The starting design, a 93-residue minibinder, sat against a Knr4/Smi1-like domain-containing protein from Hyalangium minutum. All structures and binding effects described here were computed, and none was measured.

Target sequence: MPAMPSLPGLDLLIKTCRHHGLPLELSPPLPTAPKAGELLLAQPLDPMLAALYQRTADASLGPFSVFRLDAEPHGFIQENEYFKRDGEEPFRSTHLFAKETGFSYYFGTVPELADSTGLQPIVYIAYYPAEVYGIPIASNLDRFFALYSRYLERMAVDPEYLETGTPEITFPWEMAQQVAEDSPLVALMRAGRFTHLLNDYHGARKWVTNVLSTLM

Starting binder: MDLVQLVMRALRKKGMYMKEFYDPEYGEFMFIIYDKKKDEYHVIPDEDMEELLEELEDDLELEVLKKIKDEYKEEAKEVFENADGGDEKFFFN

Modelled complex:
Amino acid sequence: MPAMPSLPGLDLLIKTCRHHGLPLELSPPLPTAPKAGELLLAQPLDPMLAALYQRTADASLGPFSVFRLDAEPHGFIQENEYFKRDGEEPFRSTHLFAKETGFSYYFGTVPELADSTGLQPIVYIAYYPAEVYGIPIASNLDRFFALYSRYLERMAVDPEYLETGTPEITFPWEMAQQVAEDSPLVALMRAGRFTHLLNDYHGARKWVTNVLSTLM
Amino acid sequence: MDLVQLVMRALRKKGMYMKEFYDPEYGEFMFIIYDKKKDEYHVIPDEDMEELLEELEDDLELEVLKKIKDEYKEEAKEVFENADGGDEKFFFN
């Protein structure tokens, strides 16, 4: 069998969660984990997401949870079927794989933007009546895990967090410099490849401008 | 940050914790807010979130919040504690 991608960014995120006592749970993997490139809802599954499912069926990783593939009503298939029902972006072009606990903020891969090895970029998606948008945050899943680990390390030493339990910094908005270090992602952003996912939300377009401006 | 994130942050600075929950009777998302200092629960619809943010930023009384009566407090607690993992997908009721 071909070698599965390693996930050192996931390993780092797990270490960060353990070090700071944040939520951390990985269930045993499914007996029949999906394969890289398998068509789920007519879109190919990201190879790193397939690798994740070889290690765990679902996970709690700090403030977000990875969907169980076959769970109802809130598994990978059910969530993506629901959000794709109207054919609208940012849901039409993405595979949602995770959700922030207790809120309608999601993480998705973008199959149409896969690189030559099949790796798909990651978008952060909001679903609230007045503010539906998707913004790019990483060129692949493992870079997303590494990025989120860096956010949690910043959160853990935030003076407001230490005093009140509520940080001043909110993912991903204060991570533009770290996002800009992702050269493949920046190339896609400069090429306008995410424009249809930003929707009409002004803050989403401002995010792209902000990330690109940190390189000047 | 979007409006929901700004409200969450401002509430947490006051010891108040907001979660979304789905109200199957109205077929829409609502927010339930726990005030840890007073041990009270409040609700607010999405349409009032801008007004809530204004009240929070101006350090006003939070008049837009609807306090859940003490007689329903245990039900509110159950809703609040289950808001994260429960029935967030009720659009198809």
């Amino acid at each position: 069998m071909p070698a599965m991608p390693s996930l050192p960014g996931l390993d780092l995120l797990i270490k960060t969660c353990r070090h700071h006592g944040l939520p951390l749970e990985l269930s045993p993997p499914l007996p029949t984990a999906p394969k890289a490139g398998e068509l789920l809802l007519a879109q190919p599954l990201d190879p790193m997401l397939a690798a994740l499912y070889q290690r765990t069926a679902d996970a709690s990783l700090g403030p977000f949870s990875v969907f169980r593939l076959d769970a109802e009503p809130h598994g990978f298939i059910q969530e993506n079927e629901y959000f794709k029902r109207d054919g609208e972006e940012p849901f039409r072009s993405t595979h949602l794989f995770a959700k922030e606990t207790g809120f309608s903020y999601y993480f998705g891969t973008v199959p149409e933007l896969a690189d030559s090895t099949g790796l798909q970029p990651i978008v952060y998606i909001a679903y609230y009546p007045a503010e539906v948008y998707g913004i790019p945050i990483a060129s692949n899943l493992d870079r997303f895990f590494a990025l989120y680990s860096r956010y949690l390390e910043r959160m853990a030493v935030d003076p407001e967090y230490l005093e009140t339990g509520t940080p001043e910094i909110t993912f991903p908005w204060e991570m533009a410099q770290q996002v800009a270090e992702d050269s493949p992602l920046v190339a896609l952003m400069r090429a306008g490849r995410f424009t249809h996912l930003l929707n009409d939300y002004h803050g989403a377009r401002k995010w792209v401008t902000n990330v690109l401006s940190t390189l000047m | 940050m979007d409006l929901v994130q700004l409200v969450m942050r401002a509430l947490r600075k006051k010891g108040m914790y907001m979660k979304e929950f789905y109200d199957p009777e109205y077929g829409e998302f609502m927010f339930i807010i726990y005030d840890k200092k007073k041990d009270e629960y409040h609700v607010i619809p999405d349409e009032d979130m801008e007004e809530l943010l204004e009240e929070l930023e101006d350090d006003l009384e939070l008049e837009v919040l609807k306090k859940i009566k003490d007689e329903y407090k245990e039900e509110a607690k159950e809703v609040f504690e289950n808001a994260d993992g429960g029935d967030e997908k009720f659009f198809f009721n």

The binder's N-terminus and first helix lay along the target's surface. Met1 rested on target Thr170 and Trp173, Asp2 hydrogen-bonded to target Tyr105 and Tyr133, and Gln5 to target Tyr124 and Trp173. Farther along, Arg9, Arg12 and Lys13 met the target loop bearing Thr166 and Glu168. From the binder's first strand, Glu20 hydrogen-bonded to target Ser104 and Tyr128. This design was the first running best.

With K89E, the binder was predicted to hold the target about as firmly as before. Neither side chain at this loop position made a lasting target contact, which probably explains why reversing the charge mattered little. The swap was not kept.

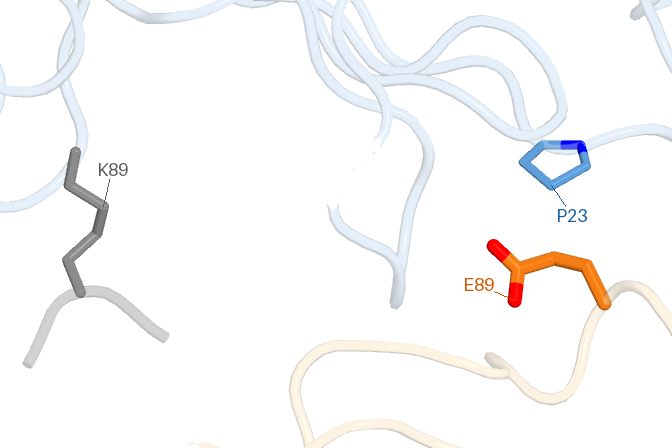
K89E near target Pro23, with the old binder overlaid on the new pose; close-ups show old side chains gray, new ones orange and target residues blue. The close-ups each come from a single predicted structure, whose polar contacts are dashed; only those that persist from model to model count as bonds in the text.

For Q5F+R9N, predicted binding was far looser, and the pair was dropped. No reliable pose emerged. The swaps removed both the Gln5 amide that bonded to target Tyr124 and Trp173 and the long Arg9 side chain that reached the backbone of target Glu168. Either loss could have been responsible.

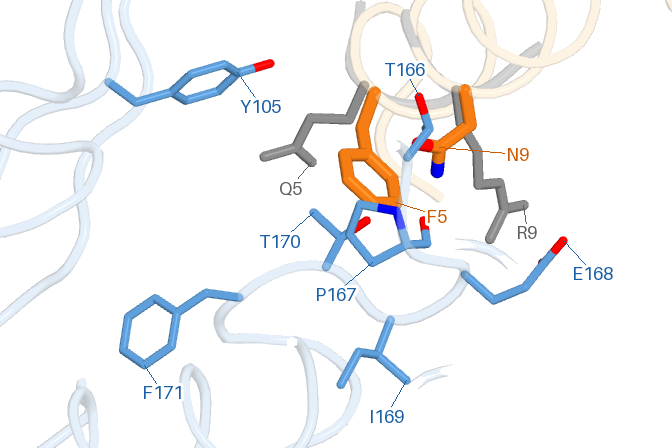
Q5F+R9N overlaid on the earlier pose, near target Tyr105, Glu168 and Thr170.

The M8R swap enhanced predicted affinity and became the running best. In the first helix, Arg8 lay against target Phe103, as methionine had. Arginine can pair its positive charge with an aromatic ring, which may have helped, although the contacts alone did not explain the gain.

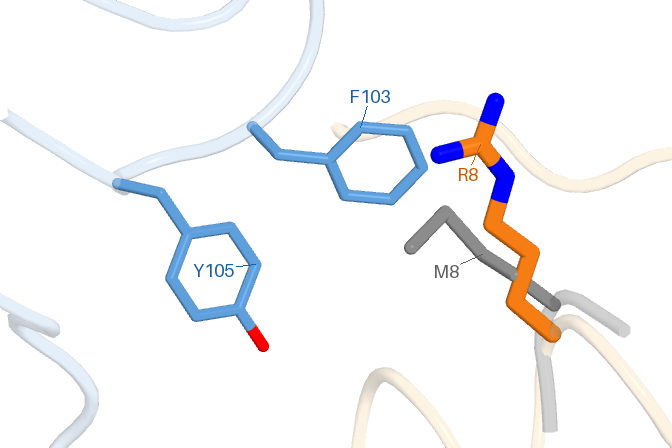
M8R beside target Phe103 and Tyr105.

The computed outcome for R12H was a loss against the running best, so it was discarded. His12 preserved the packing and hydrogen bond with target Thr166 but lacked arginine's bond to the backbone of target Thr164. Binder Gln5 also lost touch with target Thr170. The shorter, stiffer histidine may have fitted this loop less well.

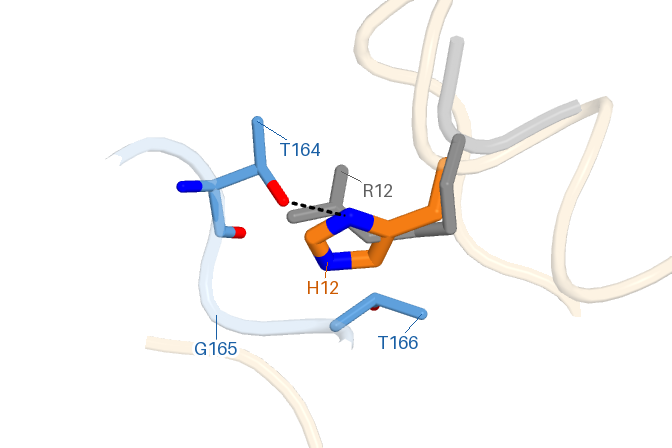
R12H beside target Thr164, Gly165 and Thr166.

Introducing L3F left predicted affinity about level, and it was not adopted. Position 3 bonded to target Glu131 through its backbone, which either residue could do. The ring added packing on that glutamate and binder Arg9 gained a salt bridge to target Glu174, while Gln5 left target Thr170, for no net benefit.

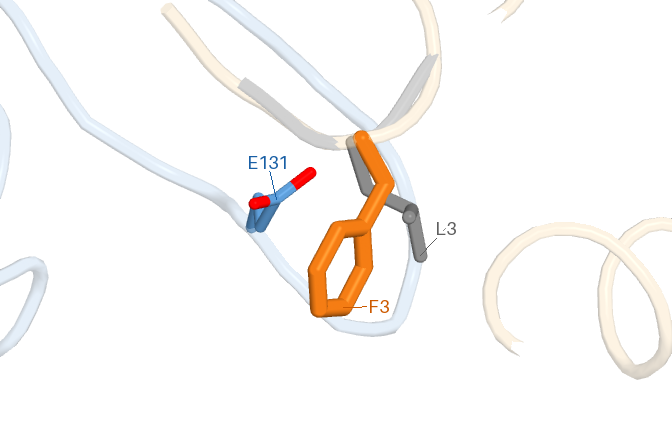
L3F beside target Glu131.

With E20R, the binder was expected to hold the target less firmly, and Glu20 stayed. The glutamate had packed on target Gly102 and Phe103 and accepted hydrogen bonds from target Tyr128 and the Ser104 backbone. Arginine lost these in a shifted pose, though it still bonded to the Ser104 side chain and reached the backbone of target Tyr127. The site seemed to prefer an acceptor to a donor.

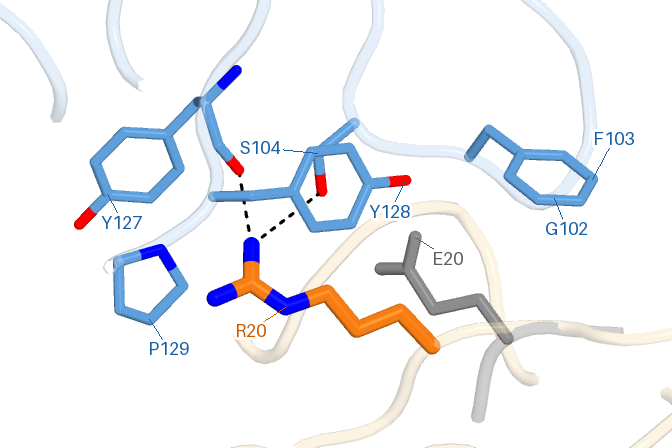
E20R among target Phe103, Ser104, Tyr127 and Tyr128.

Q5V was predicted to bind far more loosely, gave no dependable pose and was rejected. Valine could not replace the hydrogen bonds from Gln5 to target Tyr124 and Trp173, and it is also less at home in a helix. As a lone swap, it suggested that this glutamine was an anchor.

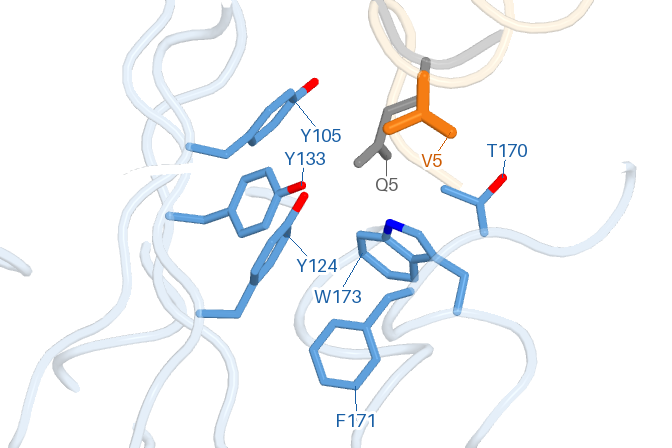
Q5V near target Tyr105, Tyr124 and Trp173.

The M1F swap sharply reduced predicted affinity and was not kept. Phe1 retained methionine's contacts with target Thr170, Trp173 and Tyr201 and added packing on target Glu174, but binder Gln5 lost its hydrogen bond to that tryptophan. The rigid ring may have disturbed the local fit, though the contacts hardly accounted for so large a drop.

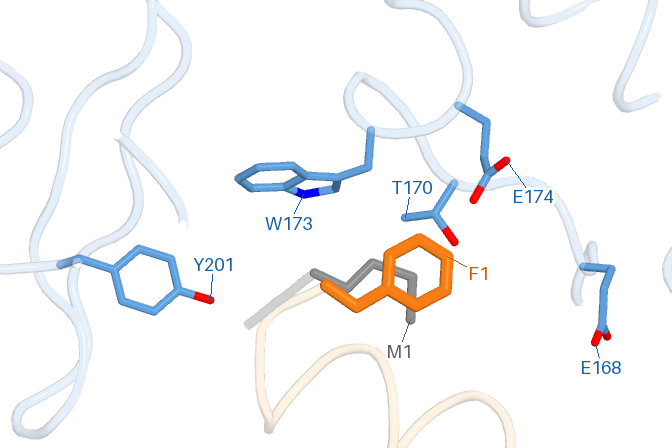
M1F near target Thr170, Trp173, Glu174 and Tyr201.

The modelled outcome for R12N+K13E was a large loss, leaving the running best unchanged. Asn12 still touched target Thr166 but lacked arginine's hydrogen bonds to the loop. Glu13 replaced a salt bridge to target Glu168 with a nearby like charge. Repulsion was a plausible cause, but the swaps were not separated.

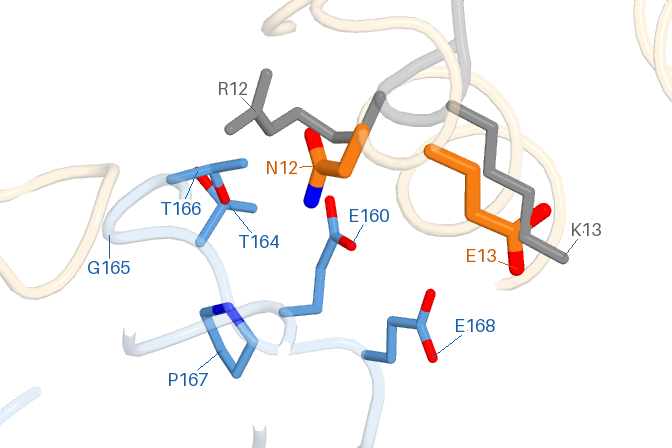
R12N+K13E near target Thr164, Thr166 and Glu168.

Introducing D46Y+A83R raised predicted affinity greatly, and this design became the running best. In the second helix, Asp46 had touched only target Pro129. Tyr46 spread across target Tyr128, Pro129 and Ala130 and hydrogen-bonded to target Glu131, suiting a patch that offered both nonpolar surface and an acceptor. Loop position 83 made no lasting contact before or after. Tyrosine was thus the likelier contributor, although it was never tried alone.

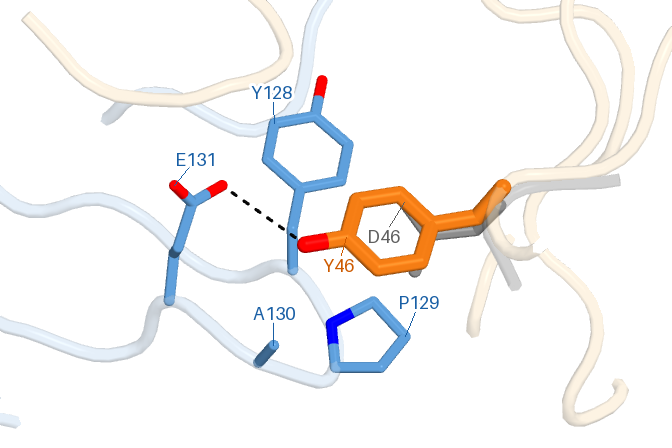
D46Y beside target Tyr128, Pro129, Ala130 and Glu131.

With R12G+Y17K+G85F, the binder was predicted to hold the target more firmly, and all three swaps were carried forward. Gly12 only grazed the target loop where arginine had packed on Thr166. In the first strand, Tyr17 had brushed that threonine, whereas Lys17 settled on target Gly165. Loop residue Phe85 made no lasting contact. Binder Lys19 and Phe31 gained packing on target Gly102 and Phe103, respectively, while Glu20 left the latter. No single swap could be credited, but Arg12 was evidently dispensable in this combination.

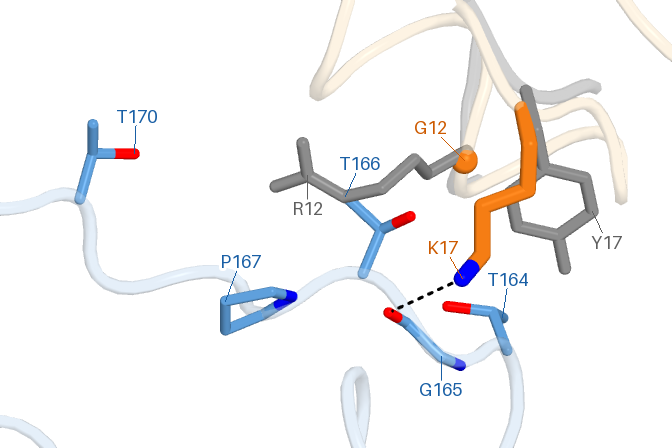
R12G+Y17K near target Thr164, Gly165 and Thr166.

For R9K+F29K, computed binding was far looser, and neither swap was retained. Lys9 reproduced arginine's contacts with target Glu168. Binder loop residue Phe29 had packed on target Tyr127, Tyr128 and Pro129; lysine lost the proline contact while bonding to target Ser104 and the Tyr127 backbone. Binder Met1 and Gln5 also left target Thr170. The new hydrogen bonds may have been poor compensation for an aromatic ring.

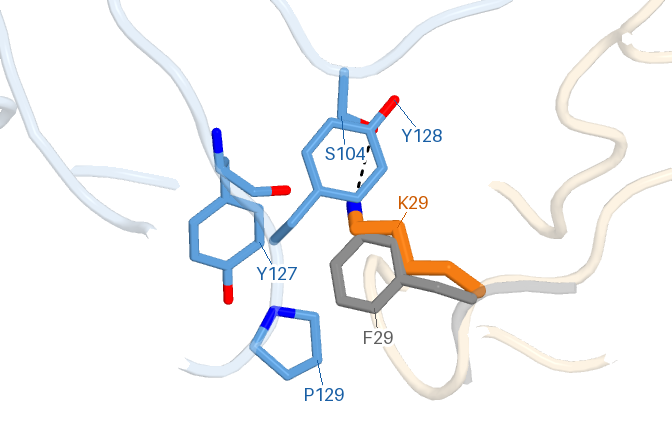
F29K beside target Ser104, Tyr127, Tyr128 and Pro129.

The R9K+E40K pair reduced predicted affinity and was set aside. Lys9 kept the contacts with target Glu168 and added a salt bridge to it, while position 40, in the third strand, stayed clear of the target. Binder Lys17 left target Gly165, and Glu20 replaced Phe31 against target Phe103. These changes did not clearly explain the loss.

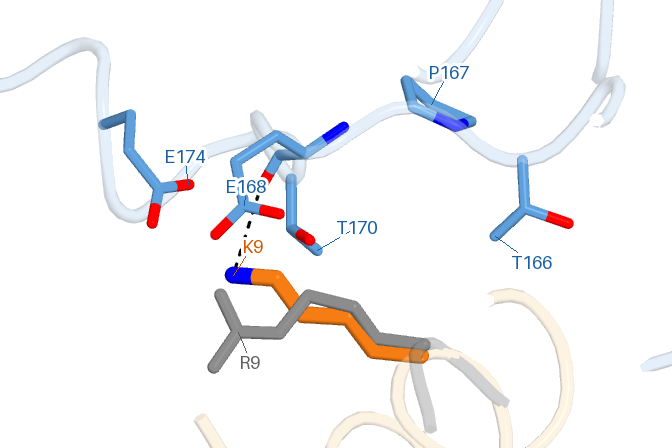
R9K near target Thr166, Glu168 and Glu174.

The predicted outcome for R9K+G15Y+D84Q was a wash, so the running best stood. Lys9 still held target Glu168 and formed a salt bridge with target Glu174. In the binder's loops, Tyr15 reached target Glu163 and Thr164, which glycine had not, and position 84 remained out of contact. Gains may have been offset by the loss of the bond from binder Gln5 to target Trp173 and of Lys17 packing on target Gly165.

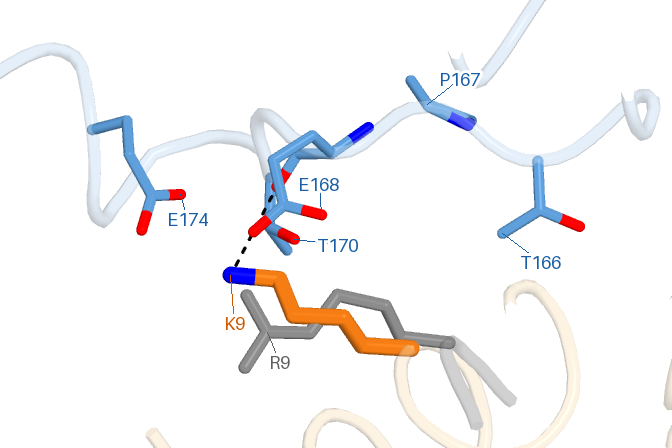
R9K with target Glu168, Thr170 and Glu174.

Introducing R8E+F29K lowered predicted affinity steeply, and the pair was discarded. The pose moved, and neither new residue kept a steady contact, so the packing of Arg8 on target Phe103 and of Phe29 on target Tyr127 through Pro129 vanished. Binder Met1 also lost target Thr170 and Tyr201. Both swaps put a poorly matched charge at an aromatic surface, and either could have contributed.

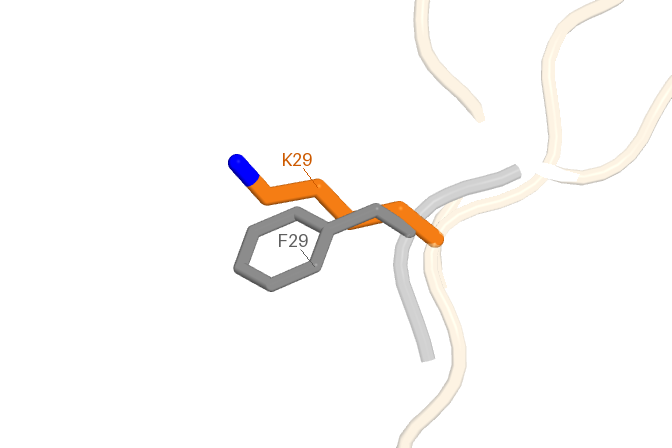
F29K with the old binder overlaid on the new pose and no target residue near enough to draw.

With D2Y+L3I+Q5R, the binder was modelled as holding the target far less firmly, and the design was rejected. Tyr2 lost aspartate's hydrogen bonds to target Tyr105 and Tyr133, Ile3 lost the backbone bond to target Glu131, and Arg5 retained only the bond to target Tyr124. Binder Met1 came away too. The N-terminal network seemed to depend on compact polar side chains, even though Asp2 had sat near a like charge on target Glu131.

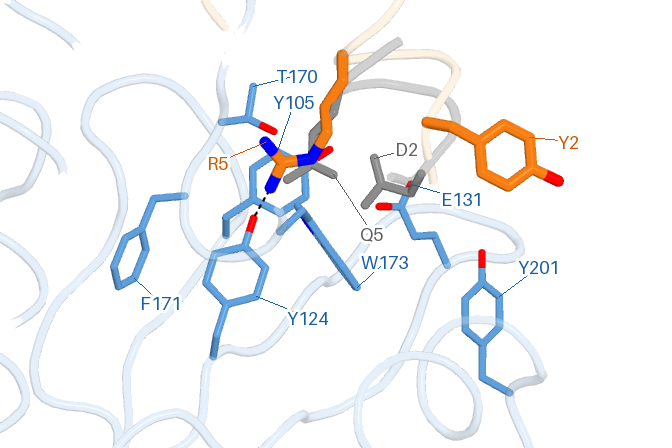
D2Y+Q5R near target Tyr105, Tyr124, Glu131 and Trp173.

G15Y+F29K+D84Q was predicted to bind far more loosely and was not kept. Without a reliable pose, no new contacts could be assigned. G15Y and D84Q had been tolerated alongside R9K, whereas every design containing F29K fared much worse. This pointed to the loss of Phe29 packing on target Tyr127 through Pro129, although that swap was never made alone.

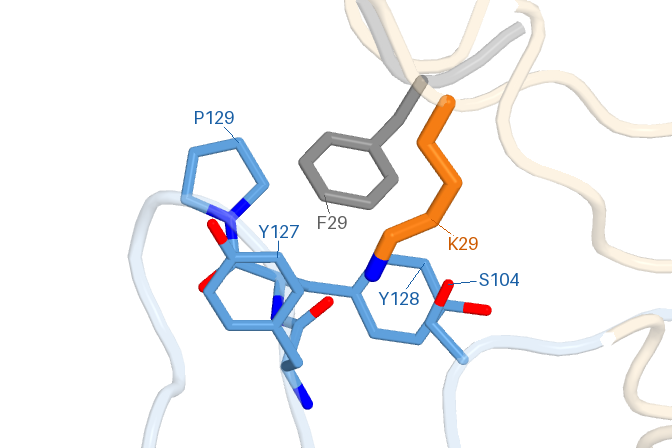
F29K overlaid on the earlier pose, near target Tyr127, Tyr128 and Pro129.

The best design overall carried M8R+R12G+Y17K+D46Y+A83R+G85F. It had a confidently modelled interface and was predicted to bind far better than the start.

Final binder: MDLVQLVRRALGKKGMKMKEFYDPEYGEFMFIIYDKKKDEYHVIPYEDMEELLEELEDDLELEVLKKIKDEYKEEAKEVFENRDFGDEKFFFN

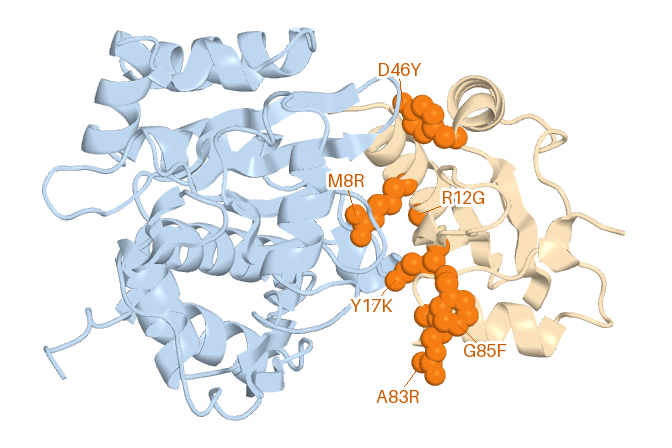
The final complex, with the target pale blue, the binder pale orange and side chains that differ from the start as orange spheres.

For this target, the predictions favored a polar N-terminal anchor combined with aromatic packing. The anchor comprised flexible Met1 on target Thr170 and Trp173, Asp2 bonding to target Tyr105 and Tyr133, and Gln5 bonding to target Tyr124 and Trp173. Arg8 suited target Phe103, and Glu20 supplied an acceptor for target Ser104 and Tyr128. The target's Tyr127 to Glu131 stretch appeared to favor rings at binder positions 29 and 46, and positive side chains at 9 and 13 complemented target Glu168, though the evidence for these four positions came from combined swaps. Binder positions 3 and 89 tolerated the changes tried, and position 12 depended on context.

The predictions argued against phenylalanine at binder position 1, replacing Gln5, histidine at 12 and arginine at 20. Less directly, they disfavored tyrosine at 2, acids at 8 or 13, and lysine at 29. Extra contacts alone did not ensure better predicted binding, particularly when existing ones were lost.